Mutating an antibody Fv against a bacterial peroxiredoxin

The target is a bacterial thioredoxin-dependent peroxiredoxin, an enzyme that reduces peroxides. The site is a patch of loops and neighbouring helices, and the binder is an antibody Fv that meets it with both chains.

Target sequence: MRAETGKQAPDFTLQNQDGKQVSLSDYKGQNVVLYFYPKDMTPGCTNEACDFRDNKEKFSDLDAVIIGISPDPVESHQKFIDKHELPFMLLADENHKIAEDYGVWNDGIERSTFIIDKEGNLQKEFRKVKVEGHVEEALEYLRKAS

Starting Fv: VH: QVQLQESGPGLVKPSETLSLTCTVSGFSYTTYYDHWVRQAPGKGLEWLGVIDYDGHTDYNTPFTSRLTISVDTSKNQFSLKLSSVTAADTAVYYCARETHTDDIHWGQGTLVTVSS VL: EIVLTQSPDFQSVTPKEKVTITCRASQSVSKFLHWYQQKPDQSPKLLIKHATELMSGIPSRFSGSGSGTDFTLTINSLEAEDAATYYCQQSFETHWTFGQGTKLEIK

This is the structural model for those sequences.
Amino acid sequence: MRAETGKQAPDFTLQNQDGKQVSLSDYKGQNVVLYFYPKDMTPGCTNEACDFRDNKEKFSDLDAVIIGISPDPVESHQKFIDKHELPFMLLADENHKIAEDYGVWNDGIERSTFIIDKEGNLQKEFRKVKVEGHVEEALEYLRKAS
Amino acid sequence: QVQLQESGPGLVKPSETLSLTCTVSGFSYTTYYDHWVRQAPGKGLEWLGVIDYDGHTDYNTPFTSRLTISVDTSKNQFSLKLSSVTAADTAVYYCARETHTDDIHWGQGTLVTVSS
Amino acid sequence: EIVLTQSPDFQSVTPKEKVTITCRASQSVSKFLHWYQQKPDQSPKLLIKHATELMSGIPSRFSGSGSGTDFTLTINSLEAEDAATYYCQQSFETHWTFGQGTKLEIK
């Protein structure tokens, strides 16, 4: 089932970079900036992750947590986090099932970001994201919605 | 069947710019990572850099001041420019495309000789 | 930079013997270690992806094992056509690195 703005975001349970199970529904009560990216350690994905990292406090000020998802395994996520000092979790969607649920799988991840409100409802979809300027785009949406 | 083919001049004068293009056929995915690798005569493989499908690059440190990699997704092509070449840049240059499933498709390689 | 060290650098072998080539990474590369065969005047040919996955069209006498830092390529019953240089390569980082190569010759 494809994710649709105005409805509950598809739930999931995935392992984070430490191998711990994390569910989207655990984050009700907070805004969630859920972003899908193709592959750890690649130039564009690194730029995007670092842009989120460098603006983490602004997201926190808006009661928003940042969560990244890619098909990379747990060990890769841990290395990516360690190398770039990423202050948010990365989830391993190795079978790309969650990417399919969100409609971002097309023989690879189409870079996308979803804003999910405190009740778990999908508020905004950014699809086929261009990395440059995107983190500020997401912040601007959250400021207007708050 | 994915095929990669390098093209460009096989002879480049010292201090000039080496310029190569890789043309990709039989590939329809929108996510990929394009690499340039070279091999000096009798030597091992040396990674030069990568460009992703969105145009973001990462270069091997010794080449950061001389190397430009670019991509033209509408033509399914990517390019290498290496400025200020010397005889040490004589090598077979390979293009390679990495897929989202970590498959790597290599070109046949093209010898570029740097000589007066 | 992740350094890959192969052993041996060179081996001369009799047909039908078992050949083992090792690759040691300076830090963990998880499963993202690949093996290539390169014959003179040819591009590298991917034999094994992700340490153990034999590529389509590669003879079953080739196999790979290992994870993390220690990896092995095995040729079980060498054939004359297997004379080549073999390289390991990591793609754990997009800054690819290659082992120095192992040259295999037929006695």
């Amino acid at each position: 089932m494809r994710a649709e703005t105005g409805k509950q975001a598809p739930d999931f349970t995935l392992q984070n970079q430490d191998g711990k199970q994390v569910s989207l529904s655990d984050y009700k009560g907070q805004n969630v900036v859920l972003y899908f990216y193709p592959k750890d350690m690649t130039p564009g994905c690194t730029n995007e992750a670092c842009d989120f990292r460098d603006n983490k406090e602004k997201f926190s000020d808006l009661d928003a947590v940042i969560i990244g998802i890619s098909p990379d395994p747990v060990e890769s996520h841990q290395k990516f986090i360690d190398k770039h000092e990423l202050p948010f979790m990365l989830l391993a969607d190795e079978n790309h099932k969650i990417a399919e649920d969100y409609g971002v799988w097309n023989d690879g991840i189409e870079r996308s970001t979803f804003i999910i409100d405190k009740e778990g409802n999908l508020q905004k979809e950014f699809r086929k994201v261009k990395v440059e300027g995107h983190v500020e785009e997401a912040l601007e949406y959250l400021r207007k919605a708050s | 069947q994915v095929q990669l083919q390098e093209s460009g001049p096989g002879l480049v004068k010292p201090s000039e710019t080496l310029s190569l293009t890789c043309t990709v056929s039989g590939f329809s995915y929108t996510t990929y990572y394009d690499h340039w690798v070279r091999q000096a005569p009798g030597k091992g493989l040396e990674w030069l850099g990568v460009i992703d499908y969105d145009g973001h690059t990462d270069y091997n440190t010794p080449f950061t001041s001389r190397l430009t990699i670019s991509v033209d997704t509408s033509k399914n092509q990517f390019s290498l420019k290496l400025s200020s070449v010397t005889a040490a840049d004589t090598a077979v240059y390979y293009c390679a495309r990495e897929t989202h499933t970590d498959d790597i498709h290599w070109g046949q390689g093209t010898l570029v000789t740097v000589s007066s | 930079e992740i350094v890959l060290t192969q052993s041996p650098d060179f081996q001369s072998v009799t047909p039908k013997e078992k050949v083992t080539i090792t690759c040691r990474a300076s830090q963990s590369v998880s499963k993202f270690l690949h093996w290539y065969q390169q014959k003179p005047d040819q591009s590298p040919k991917l034999l094994i992806k992700h340490a153990t996955e034999l590529m389509s069209g590669i003879p079953s006498r080739f196999s790979g094992s290992g994870s993390g830092t220690d990896f092995t390529l095995t040729i079980n019953s060498l054939e004359a056509e297997d004379a080549a240089t073999y390289y390991c390569q990591q793609s754990f980082e997009t800054h690819w690195t290659f082992g120095q190569g192992t040259k295999l010759e037929i006695k």

Numbering is sequential along each chain and follows no antibody scheme. All structures and outcomes here are computed predictions judged at the interface, and none is measured.

At the start, the heavy chain covers the target from P38 to G44 and the loop around D107, while the light chain lies against target P73 and the helix carrying E75, K79 and K83. Each trial is compared with the working design, meaning the best so far.

Trial 1 is heavy-chain Y33T+D52L. The tyrosine rests on target K39 and T42, and the aspartate hydrogen-bonds to the backbone of target G44. The modelled complex seems far more loosely bound. The Fv cannot be placed reliably, so there are no new contacts to read, and neither mutation can be singled out.

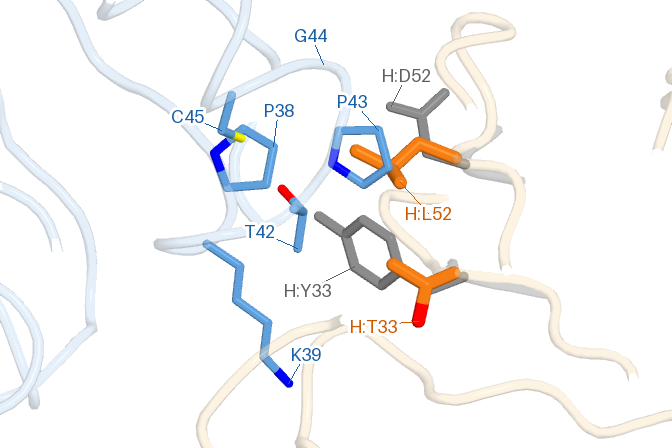
Heavy-chain Y33T+D52L overlaid on the earlier pose near target K39, T42 and G44, with old side chains gray, new ones orange and target residues blue. Only one of the repeated predictions is pictured each time, with dashes for its possible hydrogen bonds; some don't hold up in repeat predictions, and the text doesn't count them.

Trial 2 is heavy-chain H56N + light-chain F92L. The histidine touches target P43, G44, V131 and E132, hydrogen-bonding to the last, and the phenylalanine lies on target S76 and K79. The predicted effect on affinity is detrimental. Asparagine keeps only P43 and G44, and leucine only K79. Light-chain E93 loses its salt bridge to K79, although light-chain S28 gains a backbone hydrogen bond there and heavy-chain D54 pairs with target K130. The smaller side chains probably cover too little surface.

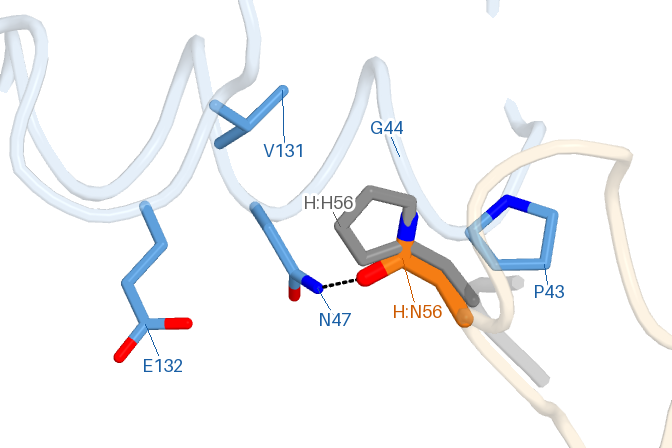
Heavy-chain H56N beside target P43, G44, V131 and E132.

Trial 3, heavy-chain H56F, replaces the same histidine alone. Predicted affinity holds about steady. Phenylalanine gives up target E132 but keeps P43, G44 and V131 and adds N47, so extra packing may offset the lost hydrogen bond. The working design is still the starting Fv.

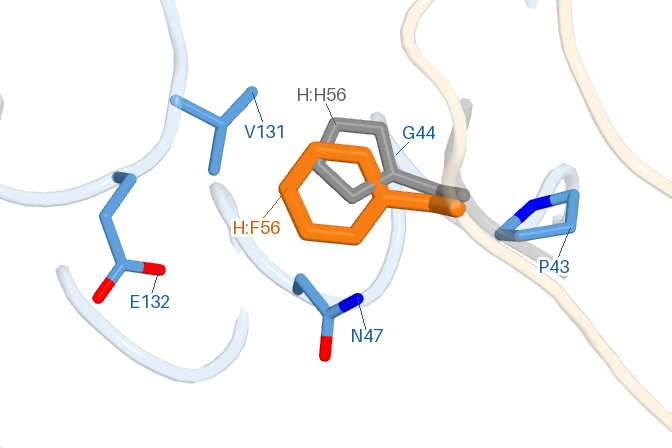
Heavy-chain H56F among target P43, G44, N47, V131 and E132.

Trial 4 is heavy-chain T31I, in CDR-H1, where threonine only grazes target P38 and I109. The prediction is a better binder, and it becomes the working design. Isoleucine settles against target G108. Glycine leaves the loop backbone exposed, which plausibly suits a larger nonpolar neighbour.

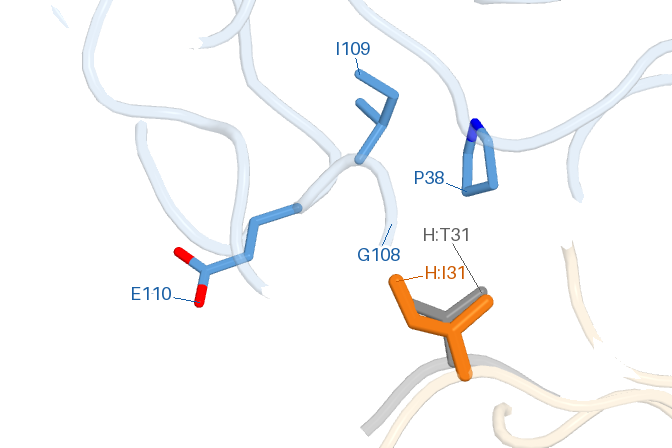
Heavy-chain T31I near target P38, G108 and I109.

Trial 5 repeats heavy-chain H56F on this new background, where histidine touches target P43, G44 and V131 and hydrogen-bonds to E132. The modelled complex seems about as tightly bound. The ring again trades E132 for N47, apparently evenly, and the mutation is not kept.

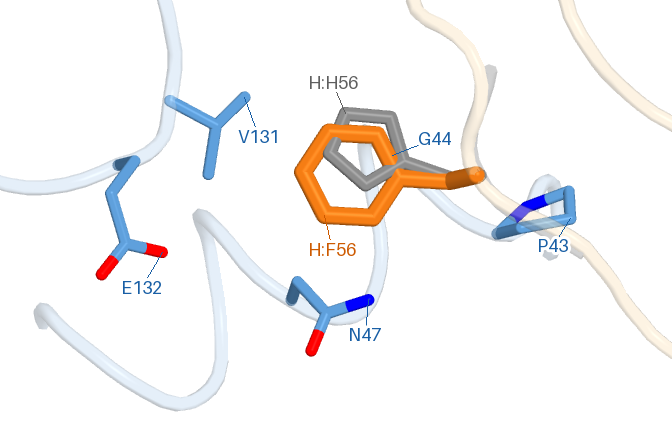
Heavy-chain H56F with target P43, G44, N47, V131 and E132.

Trial 6 is heavy-chain Y33I + light-chain F32V, removing one ring from target K39 and T42 and another from target P73. The expected effect on affinity is strongly detrimental. No dependable binding geometry emerges. Short branched side chains may be unable to fill the space of one or both rings.

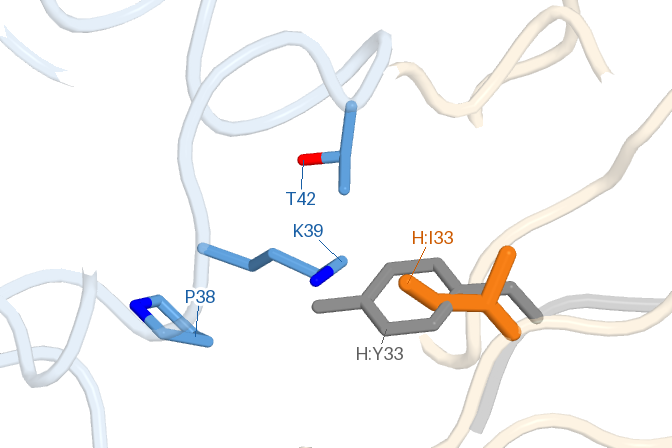
Heavy-chain Y33I near target P38, K39 and T42.

Trial 7 is heavy-chain Y53F + light-chain E93Y. The tyrosine contacts target P38, and the glutamate forms salt bridges with target K79 and K83. Predicted affinity falls sharply. F53 only brushes P38, Y93 lies against target M41 and K83 with neither salt bridge, and light-chain Q27 loses its hydrogen bond to K79. Removing the charge that faces the lysines is a likely cost, though Y53F may contribute.

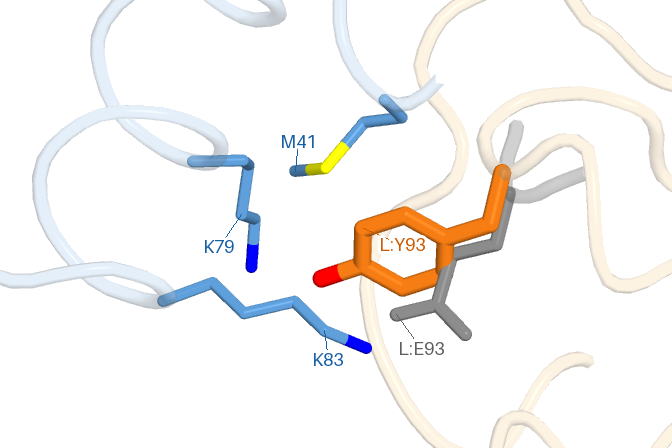
Light-chain E93Y beside target M41, K79 and K83.

Trial 8 is heavy-chain D52V, at the CDR-H2 aspartate that bonds to the backbone of target G44. This is predicted to be a much worse binder, with no trustworthy placement on the target. Valine's side chain cannot hydrogen-bond, which suggests that this polar contact helps anchor the loop.

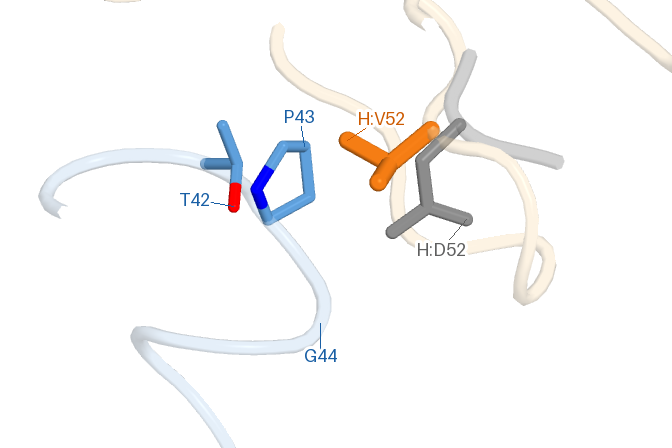
Heavy-chain D52V overlaid on the earlier pose by target T42, P43 and G44.

Trial 9, heavy-chain D52L, replaces that same partner of target G44 with leucine. The modelled complex seems far more loosely bound, and its arrangement is again uncertain. Leucine is close to aspartate in shape, so the missing carboxylate is the likely problem. This mutation alone could account for trial 1.

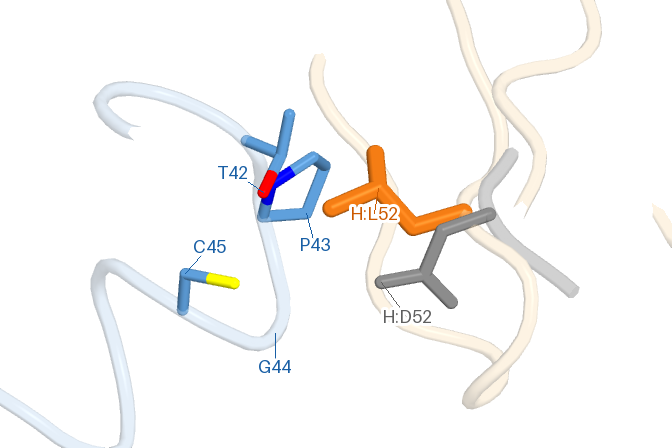
Heavy-chain D52L overlaid on the earlier pose by target T42, P43, G44 and C45.

Trial 10 is heavy-chain H56I, at the histidine spanning target P43, G44, V131 and E132. The predicted effect on affinity is detrimental. Isoleucine touches only P43 and G44, as asparagine did. Since phenylalanine loses E132 without penalty, what seems to matter is a flat ring that reaches V131.

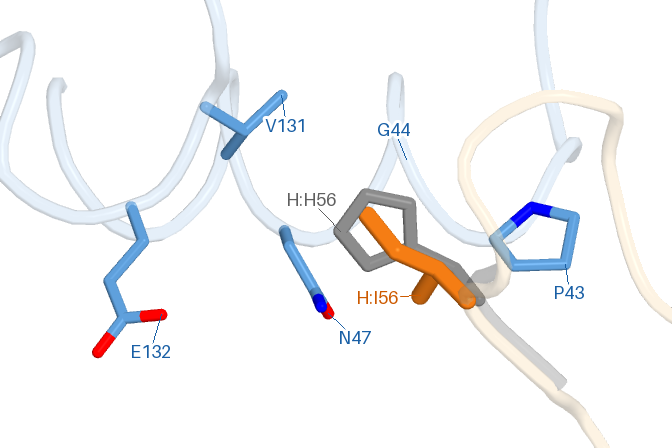
Heavy-chain H56I near target P43, G44, V131 and E132.

Trial 11 is heavy-chain Y33E+H100N. Y33 sits on target K39 and T42, while H100, in CDR-H3, lies against target W105, D107 and G108 and hydrogen-bonds to the D107 backbone. Computed affinity drops steeply, and the contacts are too uncertain to interpret. Any attraction between the new glutamate and K39 seems insufficient to make up for losing both rings.

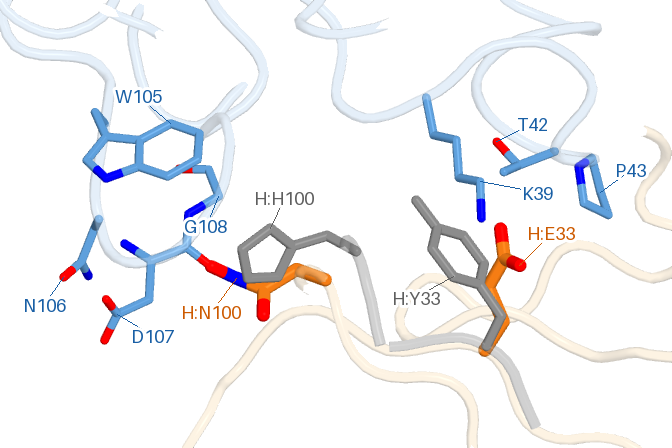
Heavy-chain Y33E+H100N with target K39, T42, W105, D107 and G108.

Trial 12 is heavy-chain D54E+H56F. The aspartate scarcely reaches target R111, and the histidine still meets target P43, G44, V131 and E132. The pair is predicted to make a better binder, and both mutations enter the working design. E54 forms a salt bridge with R111 and F56 again swaps E132 for N47, while heavy-chain Y33 slips off target K39. H56F alone was neutral, so glutamate's extra methylene probably supplies the gain, though E54 is never tested without F56.

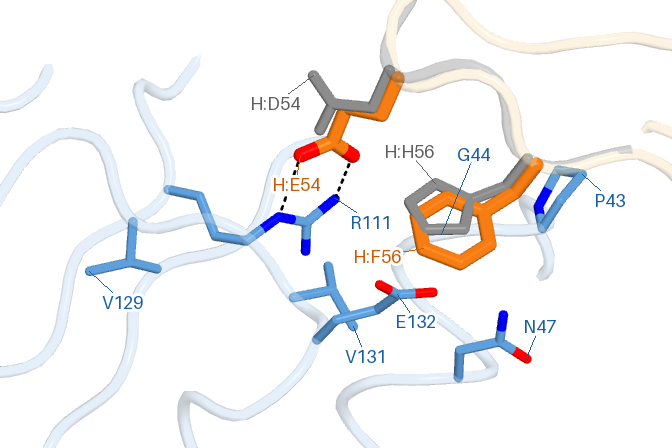
Heavy-chain D54E+H56F among target P43, G44, N47, R111 and V131.

Trial 13 is heavy-chain H100K. Here the histidine contacts target D107 and G108 and bonds to the D107 backbone. The modelled complex seems much more loosely bound. Lysine keeps its contacts with D107 but leaves G108, and heavy-chain I31 loses a contact with target I109. The hydrogen bond alone appears insufficient, and a compact ring may fit this loop better than a flexible, charged chain.

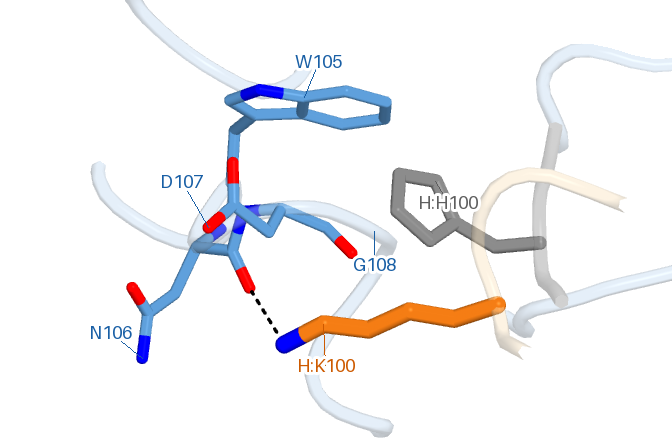
Heavy-chain H100K beside target W105, D107 and G108.

Trial 14 is heavy-chain T99D + light-chain E93D. The threonine has no consistent target contact, and the glutamate pairs with target K79 and K83. The expected effect on affinity is beneficial, and both are carried forward. D99 still makes no consistent contact, and D93 keeps both salt bridges. Heavy-chain Y33 regains target K39, while light-chain Q27 loses its bond to K79 and light-chain T94 lets go of target M41 and T42. These contacts do not explain the gain or say which mutation provides it.

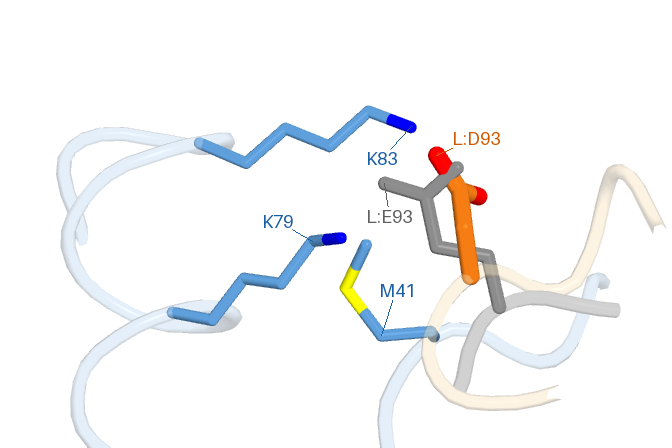
Light-chain E93D near target M41, K79 and K83.

Trial 15 is heavy-chain Y53F + light-chain K31Y. The tyrosine now only skims target P38 and R111, and the lysine grazes target E94. Predicted affinity is essentially unchanged, and neither is kept. F53 stays in marginal contact with P38, while Y31 rests on target P73. That new contact either adds little or is offset by Y53F.

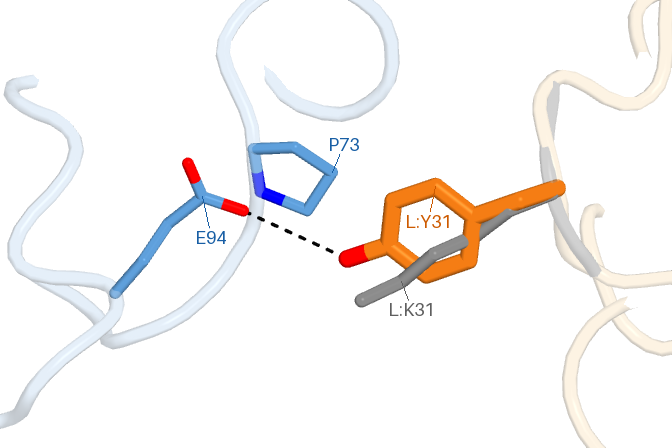
Light-chain K31Y beside target P73 and E94.

Trial 16 is heavy-chain D58E + light-chain K31Y, whose original residues lightly touch target P43 and E94, respectively. The prediction is a roughly neutral change, so the working design stays. E58 brushes target M41 and P43, and Y31 again meets P73. The longer acid finds no charged partner, which may be why it offers no evident help.

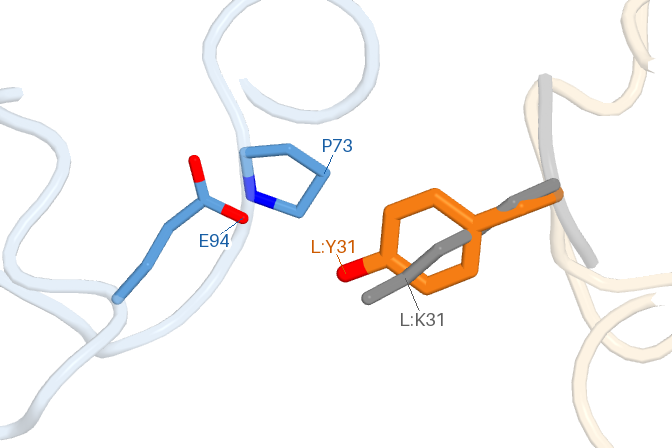
Light-chain K31Y with target P73 and E94.

Trial 17 is heavy-chain Y53F+D58E, at the tyrosine skimming target P38 and R111 and the aspartate skimming P43. The modelled complex seems far more loosely bound. F53 and E58 make only glancing contact with P38 and P43, and light-chain T94 regains its bond to the target M41 backbone, so the contacts leave the loss unexplained. Each mutation was tolerated alongside light-chain K31Y, which may have masked a cost.

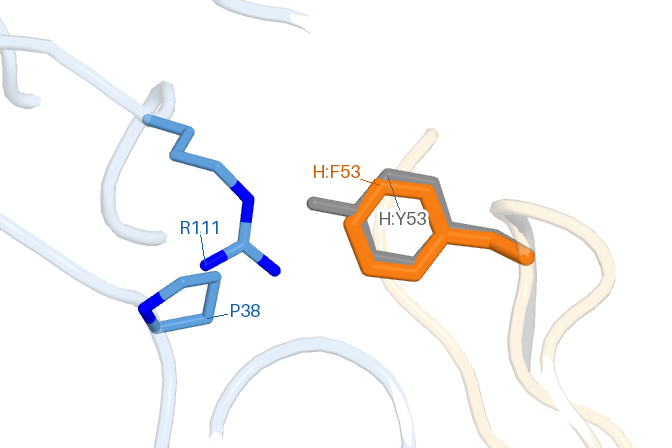
Heavy-chain Y53F near target P38 and R111.

The best design overall comes from trial 14 and carries heavy-chain T31I+D54E+H56F+T99D with light-chain E93D. It is predicted to bind far better than the starting Fv, and its interface is modelled with confidence.

Final Fv: VH: QVQLQESGPGLVKPSETLSLTCTVSGFSYTIYYDHWVRQAPGKGLEWLGVIDYEGFTDYNTPFTSRLTISVDTSKNQFSLKLSSVTAADTAVYYCAREDHTDDIHWGQGTLVTVSS VL: EIVLTQSPDFQSVTPKEKVTITCRASQSVSKFLHWYQQKPDQSPKLLIKHATELMSGIPSRFSGSGSGTDFTLTINSLEAEDAATYYCQQSFDTHWTFGQGTKLEIK

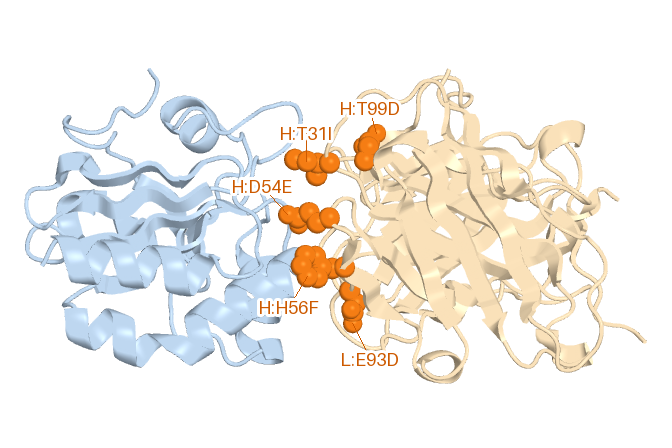
The whole final complex, with the target pale blue, the binder pale orange and side chains that differ from the start as orange spheres.

Against this target, the predictions favor keeping heavy-chain D52 on the backbone of target G44 and heavy-chain H100 against target D107 and G108. They favor a ring, histidine or phenylalanine, at heavy-chain 56 to reach target V131, a nonpolar isoleucine at heavy-chain 31 over target G108 and I109, and probably glutamate at heavy-chain 54 to reach target R111. Acids also face the target's lysines: light-chain 93 pairs with K79 and K83, and heavy-chain E98 and D102, never mutated, pair with K39. Heavy-chain Y33 and light-chain F32 and F92 look worth keeping aromatic, although each was changed only alongside another mutation. The predictions disfavor aliphatic residues at heavy-chain 52, smaller side chains at heavy-chain 56, lysine at heavy-chain 100, the heavy-chain pair Y53F+D58E and, less certainly, loss of the negative charge at light-chain 93.